Editing a minibinder against nitrogen regulatory protein PII

The target is PII, a signalling protein that helps regulate nitrogen metabolism.

Target sequence: MKFAALVAIVPEEQEAKAIDIAKQTGAGGVTILDARGIAAQEKRTFLGLTYEGSQSVLLFVLERKLSLQVMKALADELKLKEHAKGVVFTVPLEHLAGIDTGQIERFEERIKDDL

The site is a largely hydrophobic face of the target's β-sheet, bordered by an exposed strand edge, two loops and a helix. The binder is an 82-residue minibinder.

Starting binder sequence: DDVIANLSDGRKVVAKVKNVKAAMALAIFLAVIFKVSVSITYEEDGKKYYITVTFGKDDDGKEYFVLRVRDDDGNEFILYLN

The two are predicted to dock like this:
Amino acid sequence: MKFAALVAIVPEEQEAKAIDIAKQTGAGGVTILDARGIAAQEKRTFLGLTYEGSQSVLLFVLERKLSLQVMKALADELKLKEHAKGVVFTVPLEHLAGIDTGQIERFEERIKDDL
Amino acid sequence: DDVIANLSDGRKVVAKVKNVKAAMALAIFLAVIFKVSVSITYEEDGKKYYITVTFGKDDDGKEYFVLRVRDDDGNEFILYLN
């Protein structure tokens, strides 16, 4: 089975919606980190992220095909491309070298039942 | 493009990423999963980005991460994660 990591960084007020979208698309679990920006500078956005307000970081480990479906659903339904208020990206894990993939599988199994 | 993620425990992880945001996602993923600090340098459109995720524990033993992304022009984004 081929897995991908999906990482989404969204405003805190969109956290619940993002989780609902992911669950409706078939995600089984998520790791949630509370996030806040520190020490902004002159620009209001950088790499599609703002320096203002509380953010949520959502980390998923999903089967690769599902990860693409979830990424597309999040980007479309949260309108991330139009608003520059968040990012969502996947990283295929099948091409990683230098780590024990068993740890990734155990992590996925641990979070799979949270939703 | 291939990138090398340097983990604070000495490991080097080779991965393919499509852009700087994917490199940022990789750094967050590796740091969170393995409880380590991670650094990646990524070049896109002739500009270098320096991505770090630092793993730490506060005075109460609570784990946290600090994401830092910096470019060659002095722009910087810092996100505290817990």

At the start, the binder's helix lies across target Ala5, Val7, Leu59 and Val91. Its sixth strand pairs with the target backbone from Asp34 to Ile38, its second strand meets the target loop around Ala97, and several of its side chains gather around target Phe46.

None of these binders has been made or assayed, so all structures and binding effects are predictions. Each mutant is compared with the parent sequence, meaning the best design up to that point, and every edit is in the binder.

1. Phe29→Arg/Leu79→Pro is predicted to weaken affinity for the target greatly. In the parent sequence, Phe29 sits against target Ala5, Leu59, Leu93 and Ile104, and Leu79 against target Ile9, Ala35 and Arg36. The mutant cannot be placed reliably, so its contacts are unknown. Burying a charge and putting proline into a pairing strand are both plausible causes. The edits are dropped.

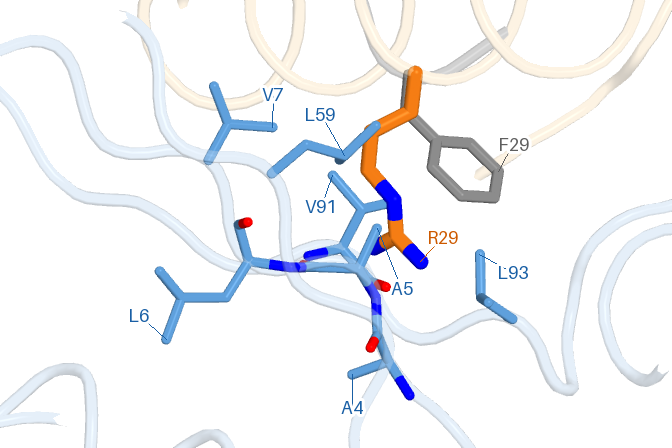
Phe29→Arg laid onto the parent's pose near target Ala5, Leu59 and Leu93, with the old side chain gray, the new one orange and target residues blue. Throughout, dashed lines are the polar contacts of just the one model drawn; only those that persist from model to model count as bonds in the text.

2. With Val13→Ala/Val69→Leu/Asn82→Leu present, the binder's hold is expected to loosen. Val13 rests on target Leu96 and Ile99, which the shorter alanine only grazes. Leu69 keeps target Phe46 but loses Leu47, while position 82 retains its backbone hydrogen bond. Binder Leu79 also loses target Ile9. Thinner hydrophobic packing may explain the result, and the parent sequence stays.

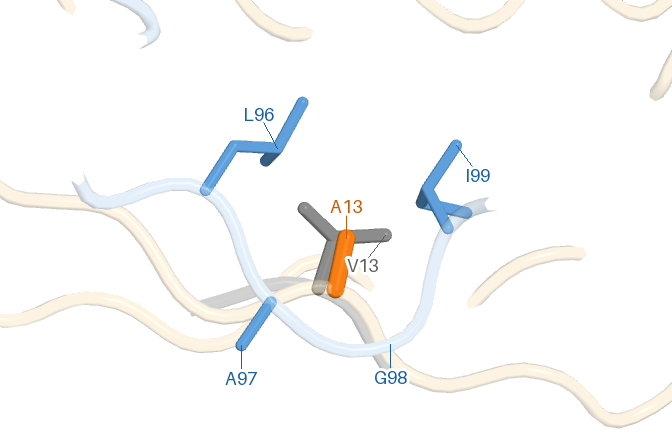
Val13→Ala beside target Leu96, Ala97, Gly98 and Ile99.

3. Following Val13→Ile/Met24→Trp/Tyr49→Trp, the binder is predicted to bind less tightly. Both tryptophans add contact with target Leu47, and binder Lys16 gains a backbone hydrogen bond to target His95. However, position 13 loses its firm seat on target Leu96 and Ile99, and binder Asp71 and Leu81 lose target Phe46 and Val57, respectively. The added bulk may unsettle the existing fit. None of the edits is kept.

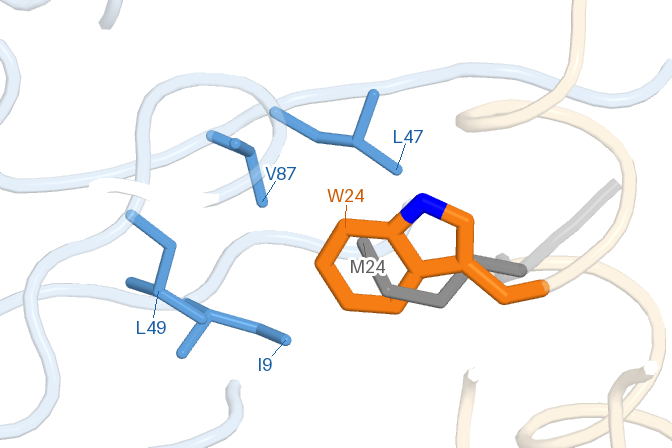
Met24→Trp near target Ile9, Leu47, Leu49 and Val87.

4. Ile33→Leu/Tyr80→Glu improves predicted binding. Tyr80 lies against target Arg36 and Ile38; glutamate trades that packing for a salt bridge to Arg36 and keeps the backbone pairing. Binder Leu33 meets target Phe107 as isoleucine does, while other helix residues gain contacts with target Phe89 and Val91. Either the charge pair or a better seated helix could be responsible. Both edits enter the parent sequence.

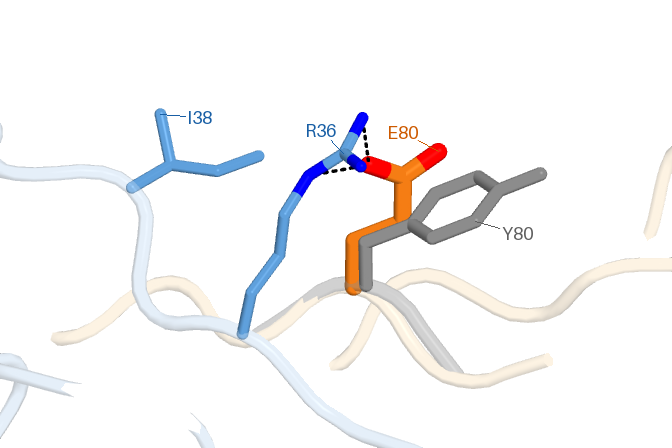
Tyr80→Glu beside target Arg36 and Ile38.

5. The Lys21→Tyr/Phe34→Asn/Leu81→Met mutant is predicted to bind the target better. Tyr21 preserves lysine's hydrogen bond to the target Leu47 backbone and its contact with target Phe89, and adds packing against Leu47. Met81 touches the same target residues as leucine: Leu33, Ala35 and Val57. Asn34 gives up packing on target Ile99 and Gln103, though binder Leu33 now reaches Gln103. The tyrosine ring may suit its hydrophobic neighbours, but its effect is not isolated. All three edits are carried forward.

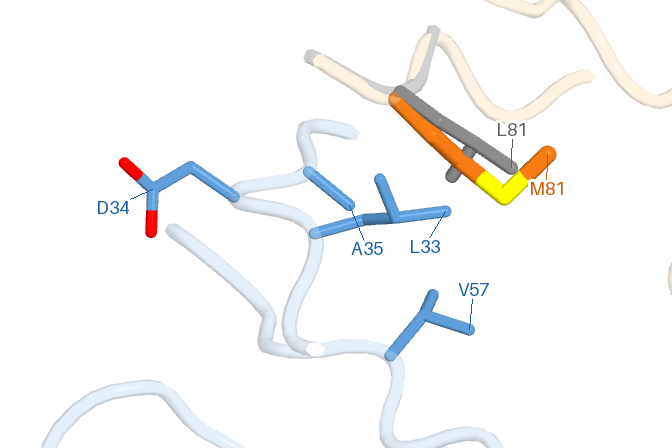
Leu81→Met against target Leu33, Ala35 and Val57.

6. Val14→Met/Phe77→Val/Glu80→Gln leaves predicted affinity about as it is. Position 14 bonds to target Ala97 through its backbone, which methionine does too. Val77 still reaches target Phe46, Leu49 and Tyr51, and adds a backbone hydrogen bond to Tyr51. Gln80 keeps the strand pairing but loses the salt bridge, suggesting that the bridge is either dispensable or compensated here. The parent sequence is unchanged.

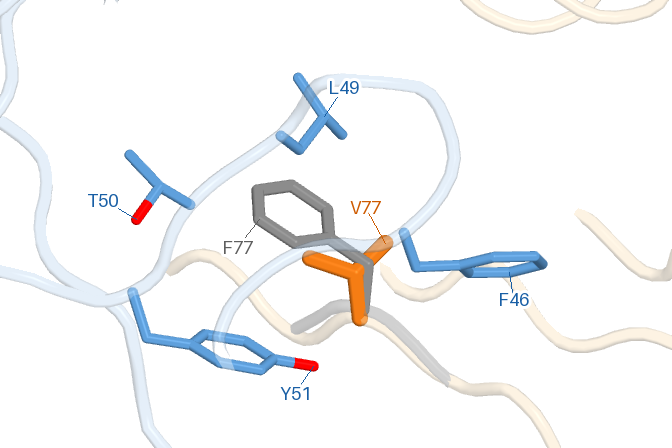
Phe77→Val among target Phe46, Leu49 and Tyr51.

7. Provided Phe77→Val/Met81→Leu/Asn82→Phe is present, the modelled hold on the target loosens. This time Val77 loses target Tyr51, Leu81 loses target Val57, and binder Leu79 parts from target Ile9 and Ala35. Phe82 adds packing on target Asp34 and Arg36, apparently too little to offset poorer contact along the sixth strand. The edits are discarded.

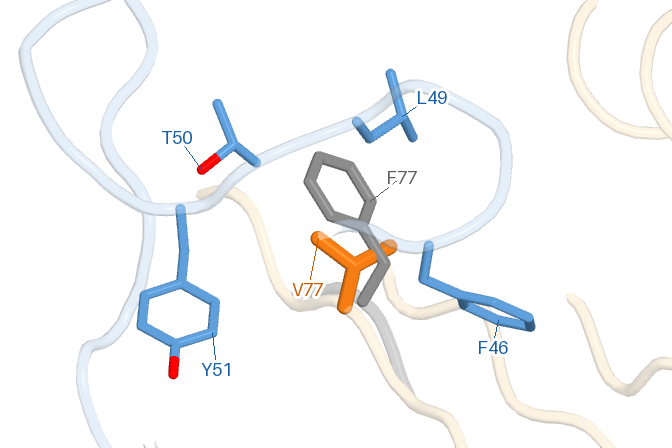
Phe77→Val with target Phe46, Leu49, Thr50 and Tyr51.

8. Phe29→Leu/Tyr42→Val improves computed binding. Leu29 keeps target Ala5 and Leu93 and picks up Leu59, while giving up the ring's contacts with target Val61, Ile104 and Phe107. Leucine may fit this hydrophobic hollow more comfortably, although the contacts alone do not explain the gain. Position 42 has no stable contact with the target before or after, but could act through the binder's fold. Both edits join the parent sequence.

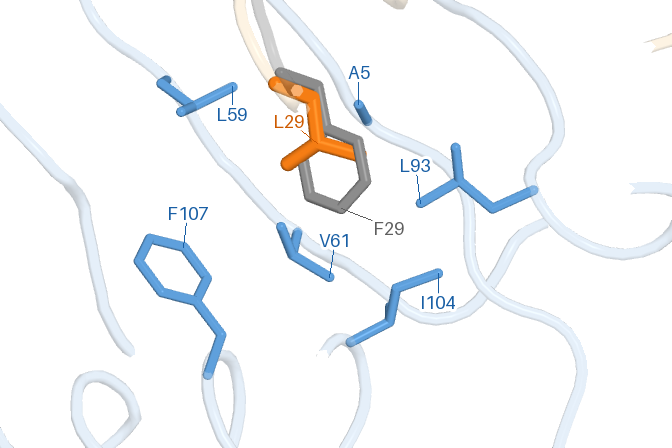
Phe29→Leu among target Ala5, Leu59, Val61, Leu93, Ile104 and Phe107.

9. Following Ala22→Arg/Ala25→Ile, the binder is expected to bind far less tightly. Both alanines touch target Val91, and Ala25 also meets target Phe89. Arg22 adds a hydrogen bond to the target Thr90 backbone, and Ile25 extends to target Ala5, Val7 and Thr90. Yet binder Met24 loses target Phe89, and binder Leu29 loses target Ala5. Larger side chains probably wedge the helix away from the sheet, even as they make contacts of their own. Neither is kept.

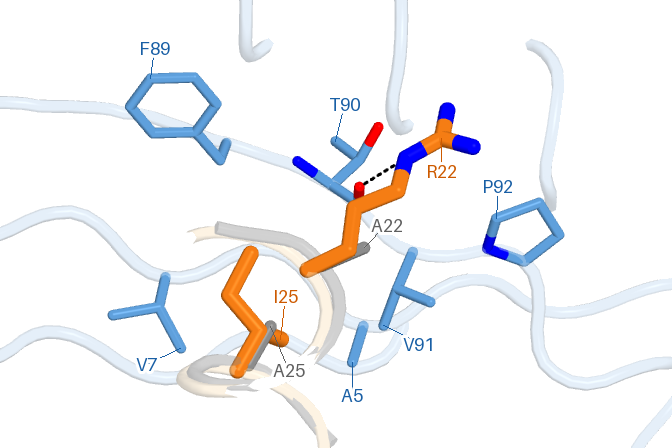
Ala22→Arg/Ala25→Ile facing target Ala5, Val7, Phe89, Thr90 and Val91.

10. The Val14→Lys/Leu33→Ile/Asn82→Ser mutant is predicted to bind about as well as the parent sequence. Positions 14 and 82 keep their backbone hydrogen bonds to target Ala97 and Asp34, which need no particular side chain. Ile33 covers target Gln103 and Phe107 just as leucine does, so the two isomers seem interchangeable here. The edits are not adopted.

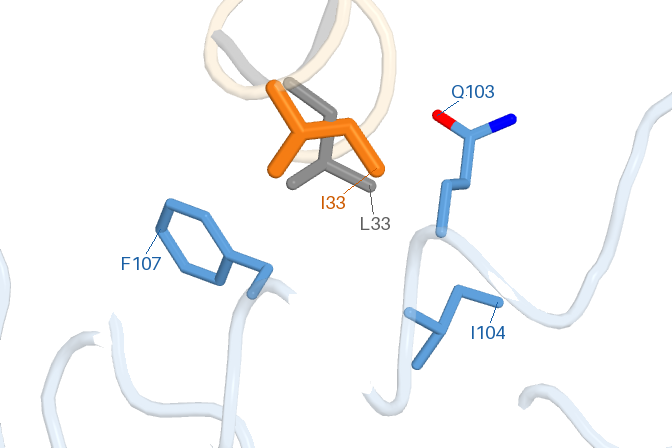
Leu33→Ile beside target Gln103, Ile104 and Phe107.

11. Lys12→Gly/Lys16→Glu/Leu79→Gly weakens predicted affinity. Position 12 remains at the fringe of the interface, and position 16 still touches target His95. Leu79, however, nestles among target Ile9, Ala35, Arg36 and Gln55, whereas glycine merely brushes the neighbouring target strand. Losing that side chain is the likeliest cause, though glycines may also destabilize the binder's strands. The parent sequence stands.

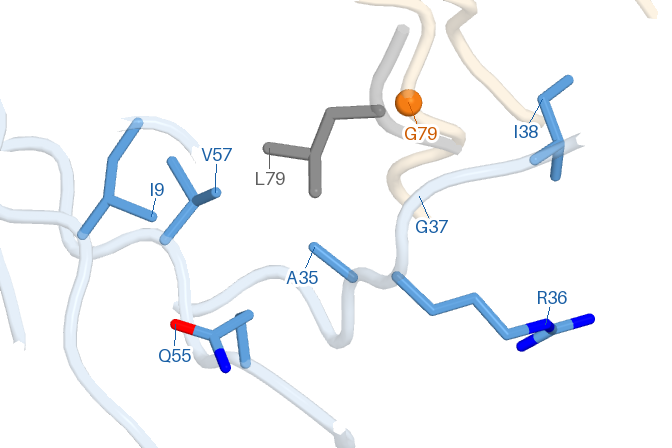
Leu79→Gly near target Ile9, Ala35, Arg36 and Gln55.

12. With Lys12→Tyr/Val69→Lys in place, the binder's hold is predicted to loosen. Tyr12, like lysine, only skims target Ala97 and Gly98. Lys69 keeps valine's contact with target Phe46, but binder Tyr49 loses that ring, and binder Tyr21 loses its hydrogen bond to target Leu47. A charge may disturb the hydrophobic cluster holding this loop. Both edits are left behind.

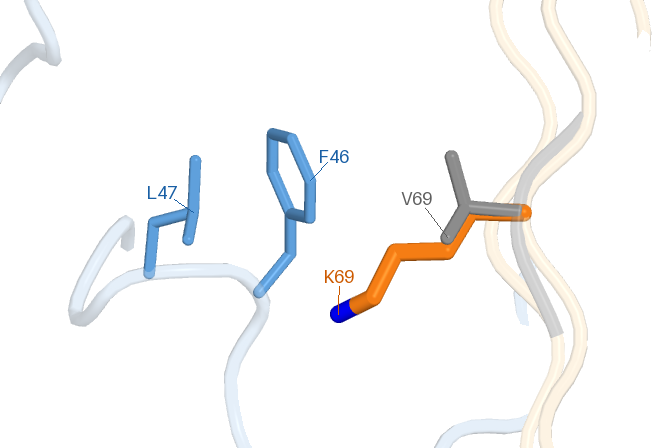
Val69→Lys beside target Phe46 and Leu47.

13. Following Val13→Trp/Leu33→Ser, the modelled binder binds less tightly. Trp13 lies on target Leu96 and Gly98 in place of valine's partner, Ile99. Small, polar Ser33 gives up leucine's packing on target Gln103 and Phe107, and binder Asn34 loses a hydrogen bond to Gln103. Uncovering the target helix plausibly contributes, as may the bulk at position 13. The parent sequence is retained.

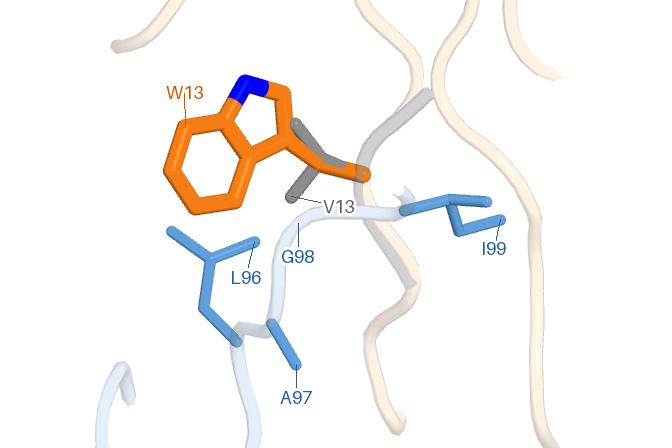
Val13→Trp along the target loop from Leu96 to Ile99.

14. Arg11→Tyr/Val20→Ile/Leu29→Val sharply weakens predicted binding. Position 11 loses only glancing contacts, and Ile20 still meets target Leu47. Val29 keeps target Ala5 and Leu59 but no longer reaches Leu93, and binder Leu33 loses target Gln103. Valine is shorter than leucine and less suited to a helix, making it the leading suspect among the three. None is carried forward.

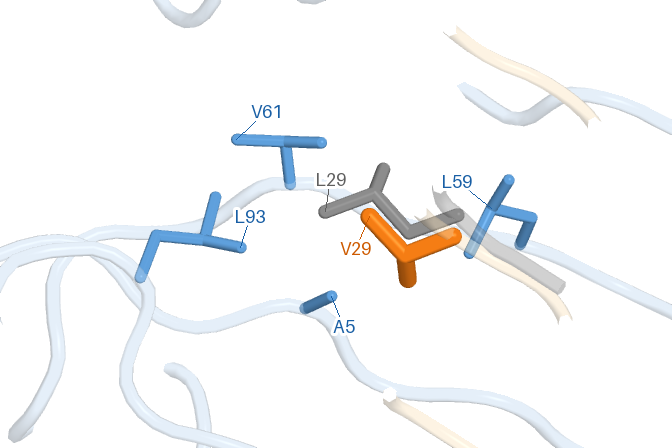
Leu29→Val among target Ala5, Leu59, Val61 and Leu93.

15. The Ala25→Ile/Asn75→Ala/Phe77→Met mutant is computed to bind far worse. Ala75 keeps target Phe46, while Met77 loses target Tyr51. Ile25 again spreads onto target Ala5 and Val7, and binder Leu29 and Ile28 lose those respective partners. The resemblance to mutant 9, despite different accompanying edits, points to crowding at position 25. The edits are dropped.

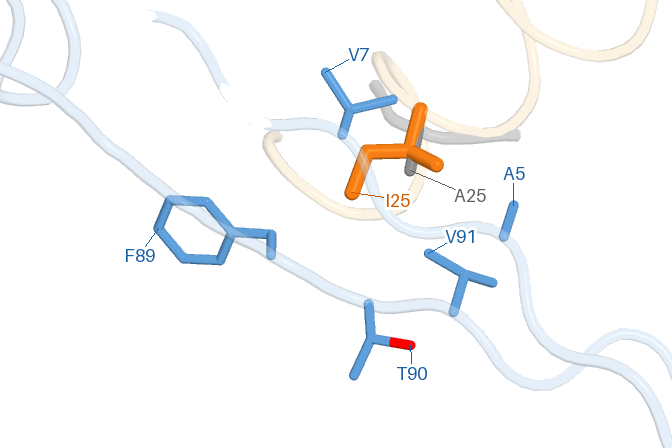
Ala25→Ile against target Ala5, Val7, Phe89 and Val91.

16. Ala25→Leu/Leu29→Ala greatly weakens predicted affinity. Position 25 leaves target Val91 and reaches toward target Val7, Ile9 and Val87, while Ala29 scarcely meets the hollow that leucine fills. Binder Tyr21 loses target Phe89, and binder Ala22 loses target Val91. Swapping the large and small residues preserves their combined volume but apparently puts it where the target has little room. The parent sequence stays.

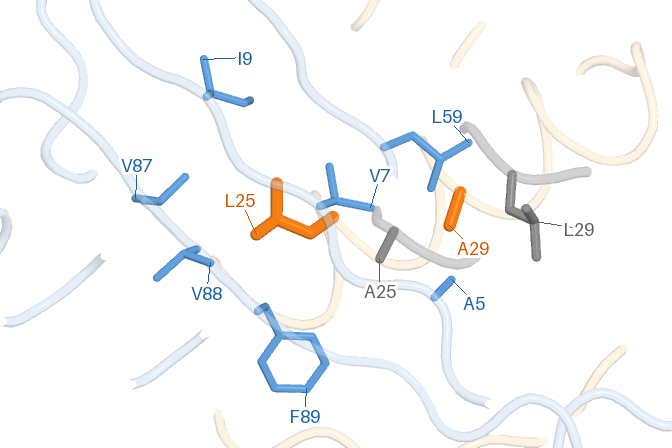
Ala25→Leu/Leu29→Ala over target Ala5, Val7, Ile9, Leu59, Val87 and Phe89.

17. With Tyr49→Val/Phe77→Ile present, the binder's grip is expected to stay about the same. Val49 gives up tyrosine's contacts with target Phe46 and Leu47. Ile77 maintains packing on target Phe46, Leu49 and Tyr51 and adds a backbone hydrogen bond to Tyr51. Either both binder rings are dispensable or a gain offsets a loss. The edits are not taken up.

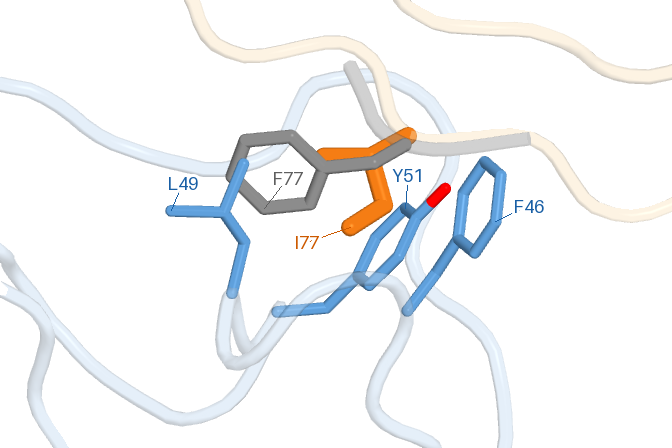
Phe77→Ile among target Phe46, Leu49 and Tyr51.

The best design overall is mutant 8, which carries Lys21→Tyr/Phe29→Leu/Ile33→Leu/Phe34→Asn/Tyr42→Val/Tyr80→Glu/Leu81→Met. Its interface is modelled with confidence, and its predicted binding is far better than that of the starting design.

Final binder sequence: DDVIANLSDGRKVVAKVKNVYAAMALAILLAVLNKVSVSITVEEDGKKYYITVTFGKDDDGKEYFVLRVRDDDGNEFILEMN

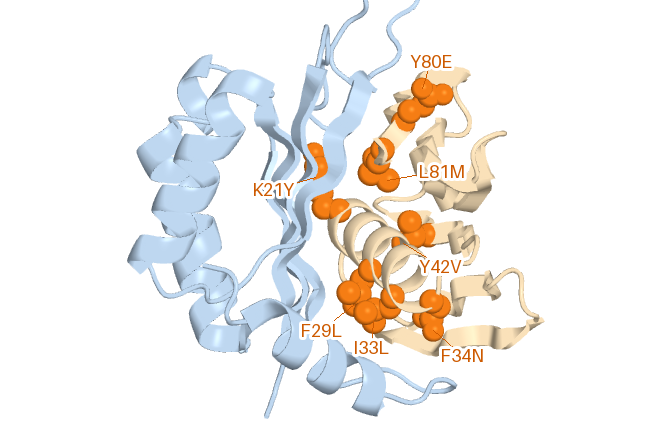
The final complex, with the target pale blue, the binder pale orange and side chains that differ from the start as orange spheres.

Because every mutant combines edits, preferences at single positions remain inferences. The predictions favor a binder helix that sits close against the target's hydrophobic sheet. That means small alanines at 22 and especially 25, over target Phe89 and Val91, and leucine at 29, reaching target Ala5, Leu59 and Leu93. Leucine or isoleucine at 33 covers target Phe107, tyrosine suits 21 beside target Leu47, and position 34 can be polar.

They also favor a sixth strand paired with the target from Asp34 to Ile38, supported by binder Leu79 and Met81, with glutamate or glutamine at 80 opposite target Arg36. At the target loops, valine is preferred at binder positions 13 and 69, while 77 can be phenylalanine, isoleucine or valine in designs where it still reaches target Tyr51. Binder positions 14 and 82 bond through the backbone and allow some variety, although both mutants with a large hydrophobic residue at 82 fare worse.

The predictions argue most strongly against bulk at binder position 25 and a shorter or charged side chain at 29. They also disfavor glycine or proline at 79, a small polar residue at 33, and lysine at 69 beside target Phe46.